The binder covers a surface of a Micromonospora nucleoside deaminase that runs from the strands and loops near the N terminus, across a neighbouring pair of strands, to a short helix and the loop beyond it. The binder is a 90-residue miniprotein that meets this surface with two helices and long stretches of loop. All structures and binding effects described here are computed, and none has been measured.

Target sequence: MLVDAEGVVLIEDHNTVVSEADITAHPELKLARWAARELPAEKAAGTTMFTSCQPCPMCATAIDRSGLGRVVYALSSEQFEEVKPATPPLPLVRYEGPALFDEARQPIDDYY

Starting binder sequence: MTGKESLLYLLESGRDNPELALSNVLIVLAVLKSEEEAGYEYSEFNFSDDDLDEIYDELYKIEDKYGFDVDELYDGDYSKYYNYFYYYFQ

A model of the two together, with the target as the first chain:
Amino acid sequence: MLVDAEGVVLIEDHNTVVSEADITAHPELKLARWAARELPAEKAAGTTMFTSCQPCPMCATAIDRSGLGRVVYALSSEQFEEVKPATPPLPLVRYEGPALFDEARQPIDDYY
Amino acid sequence: MTGKESLLYLLESGRDNPELALSNVLIVLAVLKSEEEAGYEYSEFNFSDDDLDEIYDELYKIEDKYGFDVDELYDGDYSKYYNYFYYYFQ
């Protein structure tokens, strides 16, 4: 839920990860995207996001880029870790690169 | 819409889905707790006592429907509700 500096609710949203089969369908991400599109920077800086849970790292990055001034959440990630059963870690993603660095550097090195 | 009307609309919009209802309850409690910490006289919403009574009446209706403990949730004890938060922390 986004609320401007005058207490006007601008928009609300909810988690649709399961219903949309979209692992990115977090309300915080959708709201951050909306704020980035629809709000002037000054209005975004005075706008608060109220949410049920602490934003995940994906959503937090989007919020940082949105210009929103404040996030308030009921449940922290730490509080959730205290109550959840142990779960297996996600598989690590291998990141490989730079792949084109030598090609991209060739003109620069010649230039110097 | 006013701040009260928006919170009441939020609570109604998800009332028939227990996961959604809990999420909306938590959002409303986050608002109320933030307003209490700022002092209602300096708050963004400027809720009256009658506004707060209406909001809590809706919160307690959802409590009666699903057995959520609104006072426990307001105090930040989420231990009974793990199964509702599973998808938020994946």

Each mutant carries one edit to the binder and is compared with the reference, the most favorable design up to that point. At first this is the starting binder.

The first mutant changes E to L at position 44, and computed binding goes up sharply. The loop glutamate hydrogen-bonds to target T48 and forms a salt bridge with target R70. Leucine gives these up to lie against target V3, A5 and F50, while binder F45 moves from target F50 to V9. Covering this nonpolar patch seems to be worth more than an ion pair that must compete with water. This mutant becomes the reference.

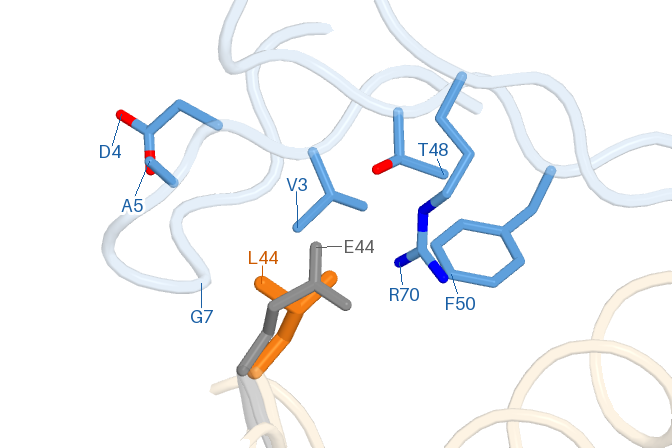
E to L at position 44 near target V3, A5, T48, F50 and R70, with the old side chain gray, the new one orange and target residues blue. Each close-up shows one of several predicted models, with close polar atoms joined by dashes; the discussion ignores those that don't recur across predictions.

L to M at position 22 is predicted to be neutral. Neither side chain at this site in the second helix keeps a steady hold on the target, so a conservative swap has little to alter. The reference keeps leucine.

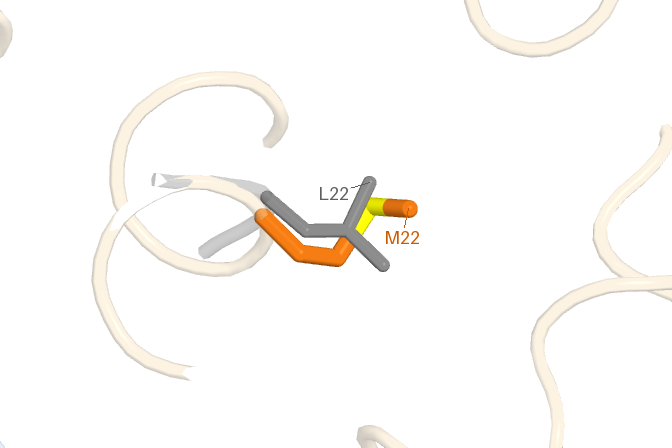
L to M at position 22, with no target residue close enough to draw.

With L to F at position 44, computed binding goes down steeply. The ring leaves the patch that leucine covers, target V3, A5 and F50, and rests against target R70. Hydrophobicity alone is evidently not enough, and the site probably needs leucine's smaller, branched shape.

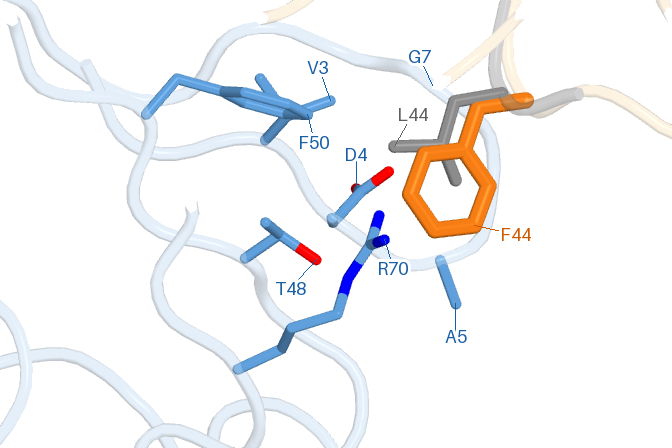
L to F at position 44 near target V3, A5, F50 and R70.

Changing L to F at position 7, in the first helix, is predicted to be deleterious. Both residues touch target M1, but binder F45 loses its contact with target V9. The larger ring may disturb the packing nearby without finding a new partner.

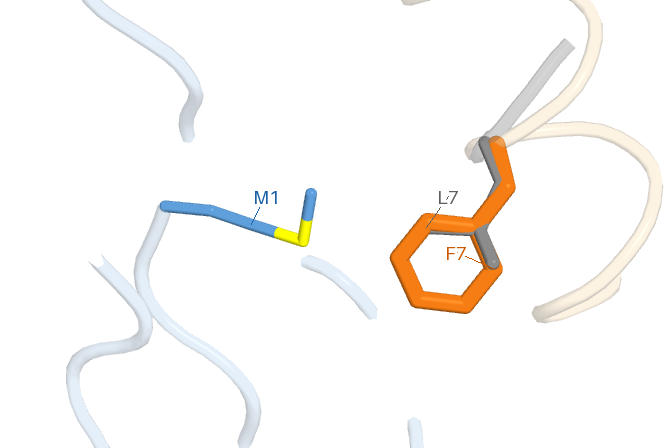
L to F at position 7 beside target M1.

Computed binding also goes down for L to F at position 26, in the second helix. Phenylalanine meets target S52 and A74 just as leucine does, so the contacts do not explain the decline.

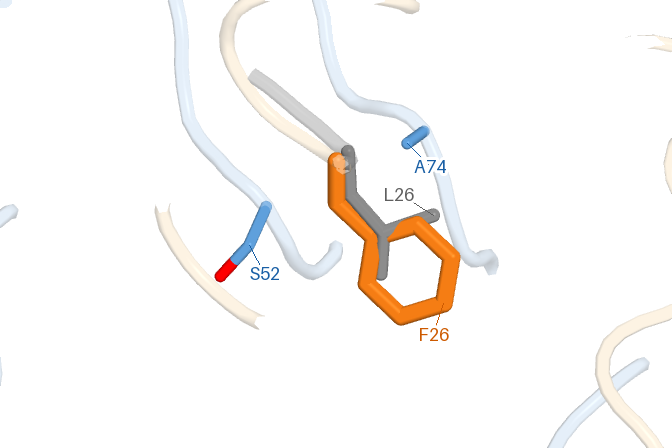
L to F at position 26 beside target S52 and A74.

Next door, I to K at position 27 is predicted to be beneficial. Isoleucine lies against target M1, F50, T51 and S52. Lysine keeps T51 and S52, and adds a salt bridge to target E12 and a hydrogen bond to the backbone of target D13. Its long carbon stem can pack while its charged tip reaches these polar partners, which plausibly accounts for the gain.

The binder also settles into a different position. Among other changes, binder L44 forms a backbone-to-backbone hydrogen bond with target G7, and binder S23 loses its hydrogen bond to target S52. This mutant becomes the reference, carrying L44 and K27.

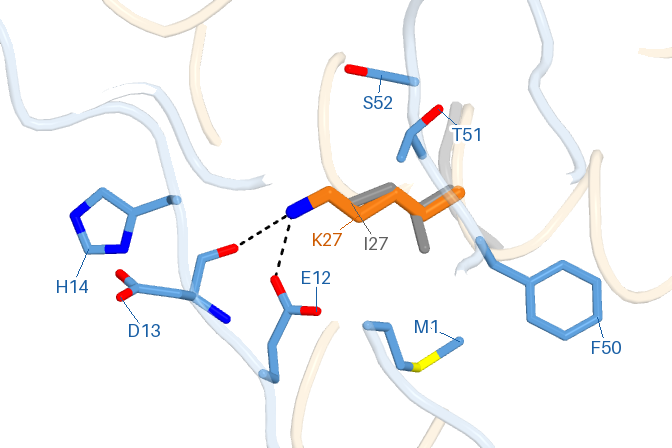
I to K at position 27 near target M1, E12, D13, F50, T51 and S52.

For F to I at position 85, in the C-terminal loop, computed binding goes down. Phenylalanine spans target L75, F80 and V83, whereas isoleucine reaches only F80. Binder Y87 and Y88 also lose touch with target V18 and H14, respectively. The shorter side chain appears to underfill this hydrophobic site.

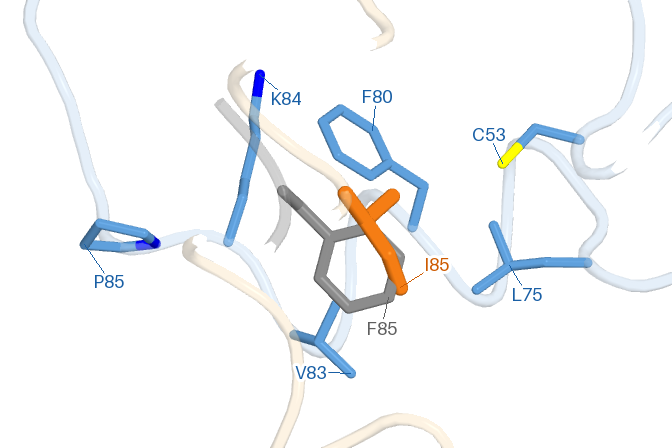
F to I at position 85 near target L75, F80 and V83.

S to A at position 34 is predicted to be deleterious. The serine, in the second helix, hydrogen-bonds to target R70, while alanine only grazes target F50 and V72. Losing the hydroxyl is the simplest explanation, although contacts in the binder's C-terminal loop rearrange too.

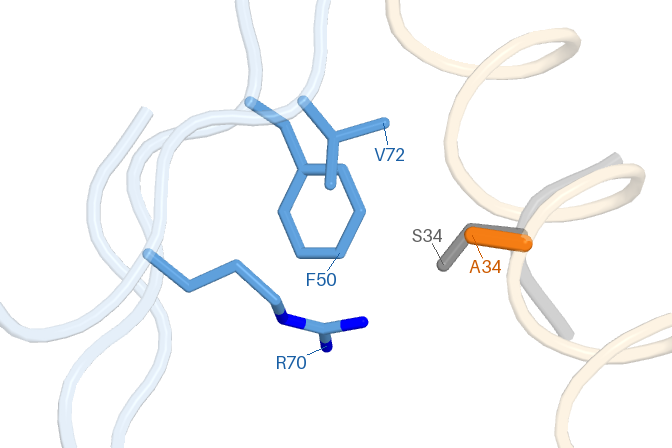
S to A at position 34 near target F50, R70 and V72.

When the edit is F to Y at position 85, computed binding goes down. Tyrosine keeps target F80 and V83 but misses L75, and binder Y87 and Y88 again lose target V18 and H14. Since isoleucine also misses L75, the site seems to prefer a ring with both the reach and the nonpolar tip of phenylalanine.

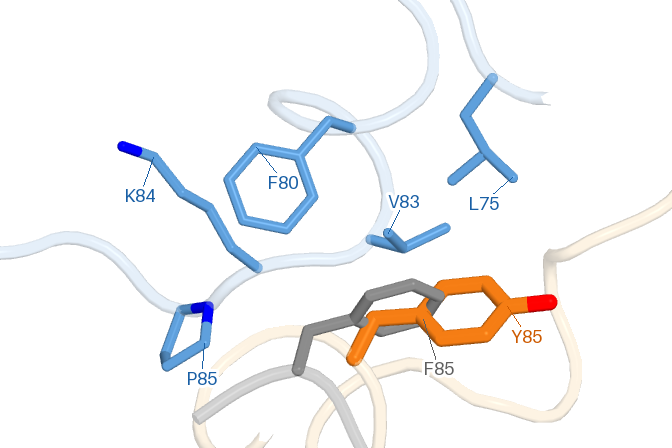
F to Y at position 85 near target L75, F80 and V83.

Q to D at position 90, the binder's C terminus, leaves computed binding about level. The residue's backbone keeps its hydrogen bond to target N15 but loses the one to target H26, and the aspartate sits near the like charge of target E28. Neither apparent drawback matters much, perhaps because a chain end can adjust easily. Glutamine stays.

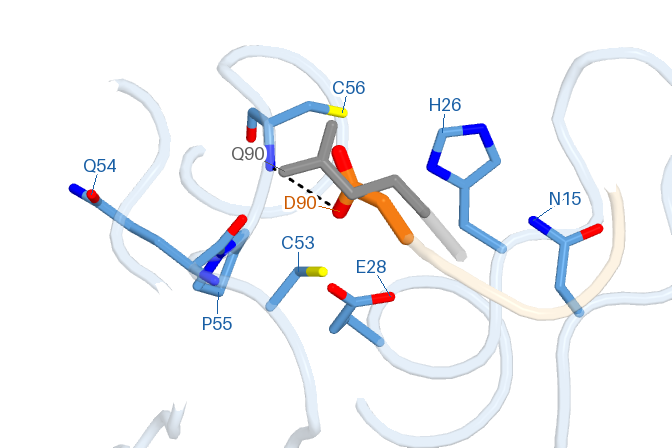
Q to D at position 90 near target N15, H26 and E28.

The mutant with F to V at position 45 is predicted to be strongly deleterious. This loop phenylalanine covers target V3 and G7, and valine retains only G7. Distant contacts change too, including a lost hydrogen bond from the backbone of binder G76 to target Q79. The ring may therefore help seat the whole binder.

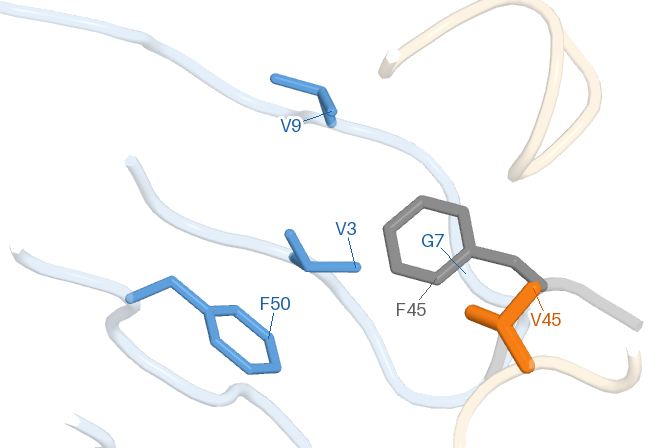
F to V at position 45 near target V3 and G7.

After Y to I at position 87, computed binding goes up. Both loop residues touch target V18, and no other contact changes. A compact aliphatic side chain may fit against valine better, but the contacts alone cannot say. This mutant becomes the reference, carrying L44, K27 and I87.

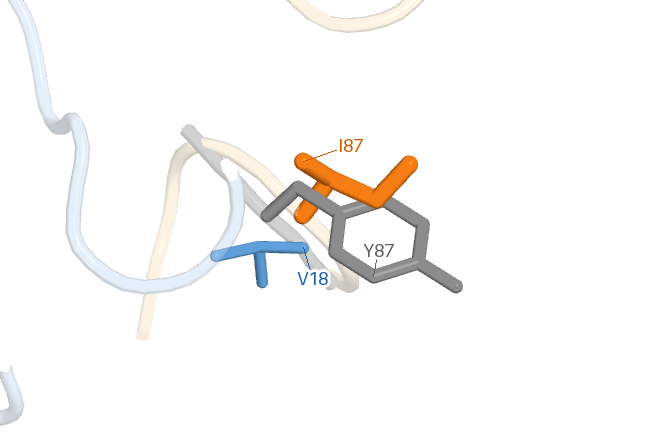
Y to I at position 87 beside target V18.

S to A at position 6, in the first helix, is predicted to be highly deleterious. Alanine touches target V9 as serine does, but the backbone hydrogen bond between binder L44 and target G7 disappears, while binder S23 regains target S52. The cost may be indirect, since the local contact does not explain it.

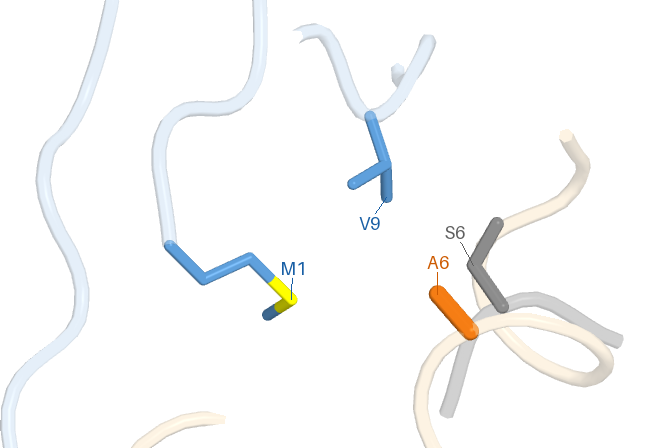
S to A at position 6 near target M1 and V9.

Computed binding goes down with L to I at position 26. In this reference, leucine touches target S52, A74 and L75, and isoleucine misses A74. Binder K27 also loses target T51 and S52, and binder Y78 loses its hydrogen bond to the backbone of target A74. With phenylalanine also disfavored, the site appears selective for leucine's shape.

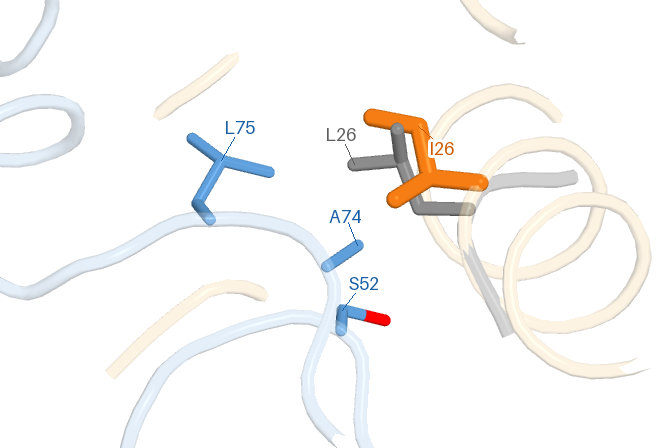
L to I at position 26 near target S52, A74 and L75.

G to Y at position 3, early in the first helix, is predicted to be very deleterious. Glycine only brushes target G7, and tyrosine presses against it. Binder L44 loses its backbone hydrogen bond to that same residue, and binder S34 loses its bond to target R70. The added bulk probably props the two proteins apart.

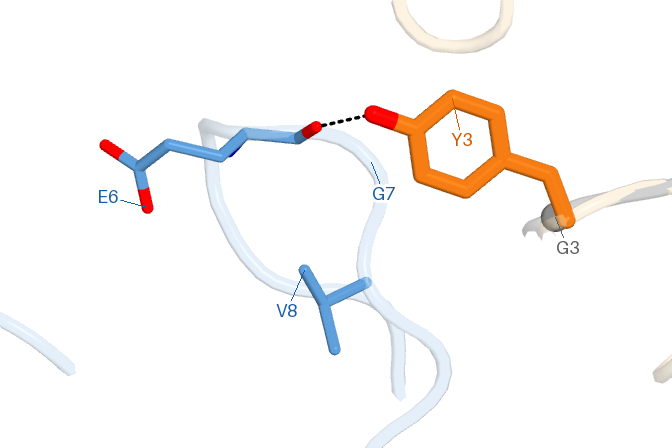
G to Y at position 3 near target E6, G7 and V8.

L to F at position 7 is now tried on the current reference, and computed binding goes down markedly. Contact with target M1 persists, but the hydrogen bond between binder L44 and target G7 is lost. The earlier reference lacked that bond, which may be why the same edit costs more here.

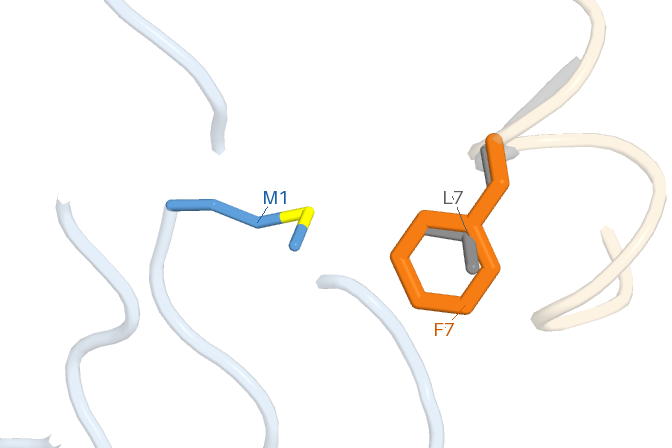
L to F at position 7 on the current reference, beside target M1.

Reverting K to I at position 27 is predicted to be strongly deleterious. Isoleucine recovers target M1 and F50 but cannot make lysine's bonds to target E12 and D13. Binder L44 again loses its hydrogen bond to target G7. This supports the inference that lysine both supplies polar contacts and helps position the binder.

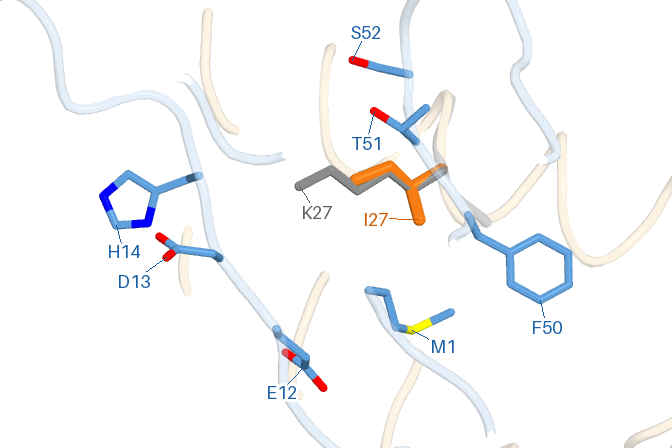
K to I at position 27 near target M1, E12, D13 and F50.

With G to N at position 76, computed binding goes down. The backbone of this loop glycine hydrogen-bonds to target Q79, whereas asparagine only skims target A74 and Q79. Glycine may permit a backbone shape that presents the bond more easily.

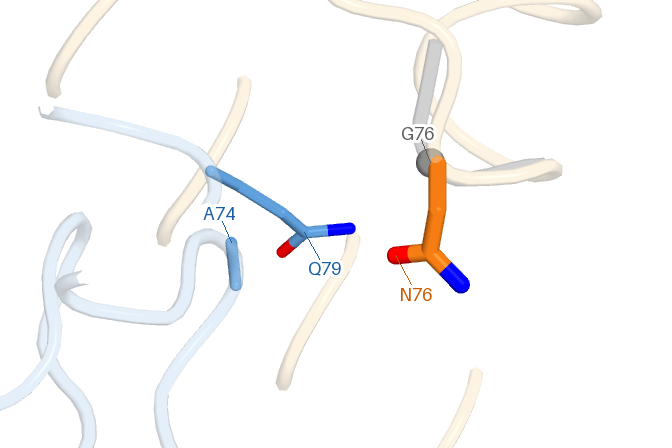
G to N at position 76 near target A74 and Q79.

The best design overall combines E to L at position 44, I to K at position 27 and Y to I at position 87. Its computed binding is far above that of the starting binder, and its interface is modelled with confidence.

Final binder sequence: MTGKESLLYLLESGRDNPELALSNVLKVLAVLKSEEEAGYEYSLFNFSDDDLDEIYDELYKIEDKYGFDVDELYDGDYSKYYNYFYIYFQ

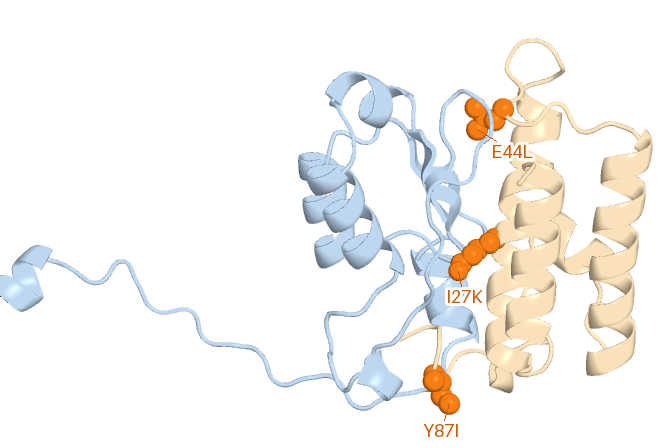
The final complex, with the target pale blue, the binder pale orange and the side chains that differ from the start as orange spheres.

The predictions favor nonpolar side chains matched closely to each patch. Binder L44 and F45 cover target V3, A5, G7 and F50, binder L26 fits against target S52, A74 and L75, and binder F85 spans target L75, F80 and V83. Against target V18, isoleucine is favored over tyrosine at binder position 87.

Polar contacts complete the modelled interface: binder K27 with target E12 and D13, binder S34 with target R70, and the backbones of binder L44 and G76 with target G7 and Q79. Binder positions 22 and 90 tolerate the swaps tried.

The predictions argue against rings at binder positions 3, 7, 26 and 44, smaller side chains at 45 and 85, tyrosine at 85, and isoleucine at 26 or 27. They also favor keeping serine at 6 and 34 and glycine at 76. The binder's first helix calls for particular care, because every edit tried there lowers computed binding even though the edited residue still touches its target partner.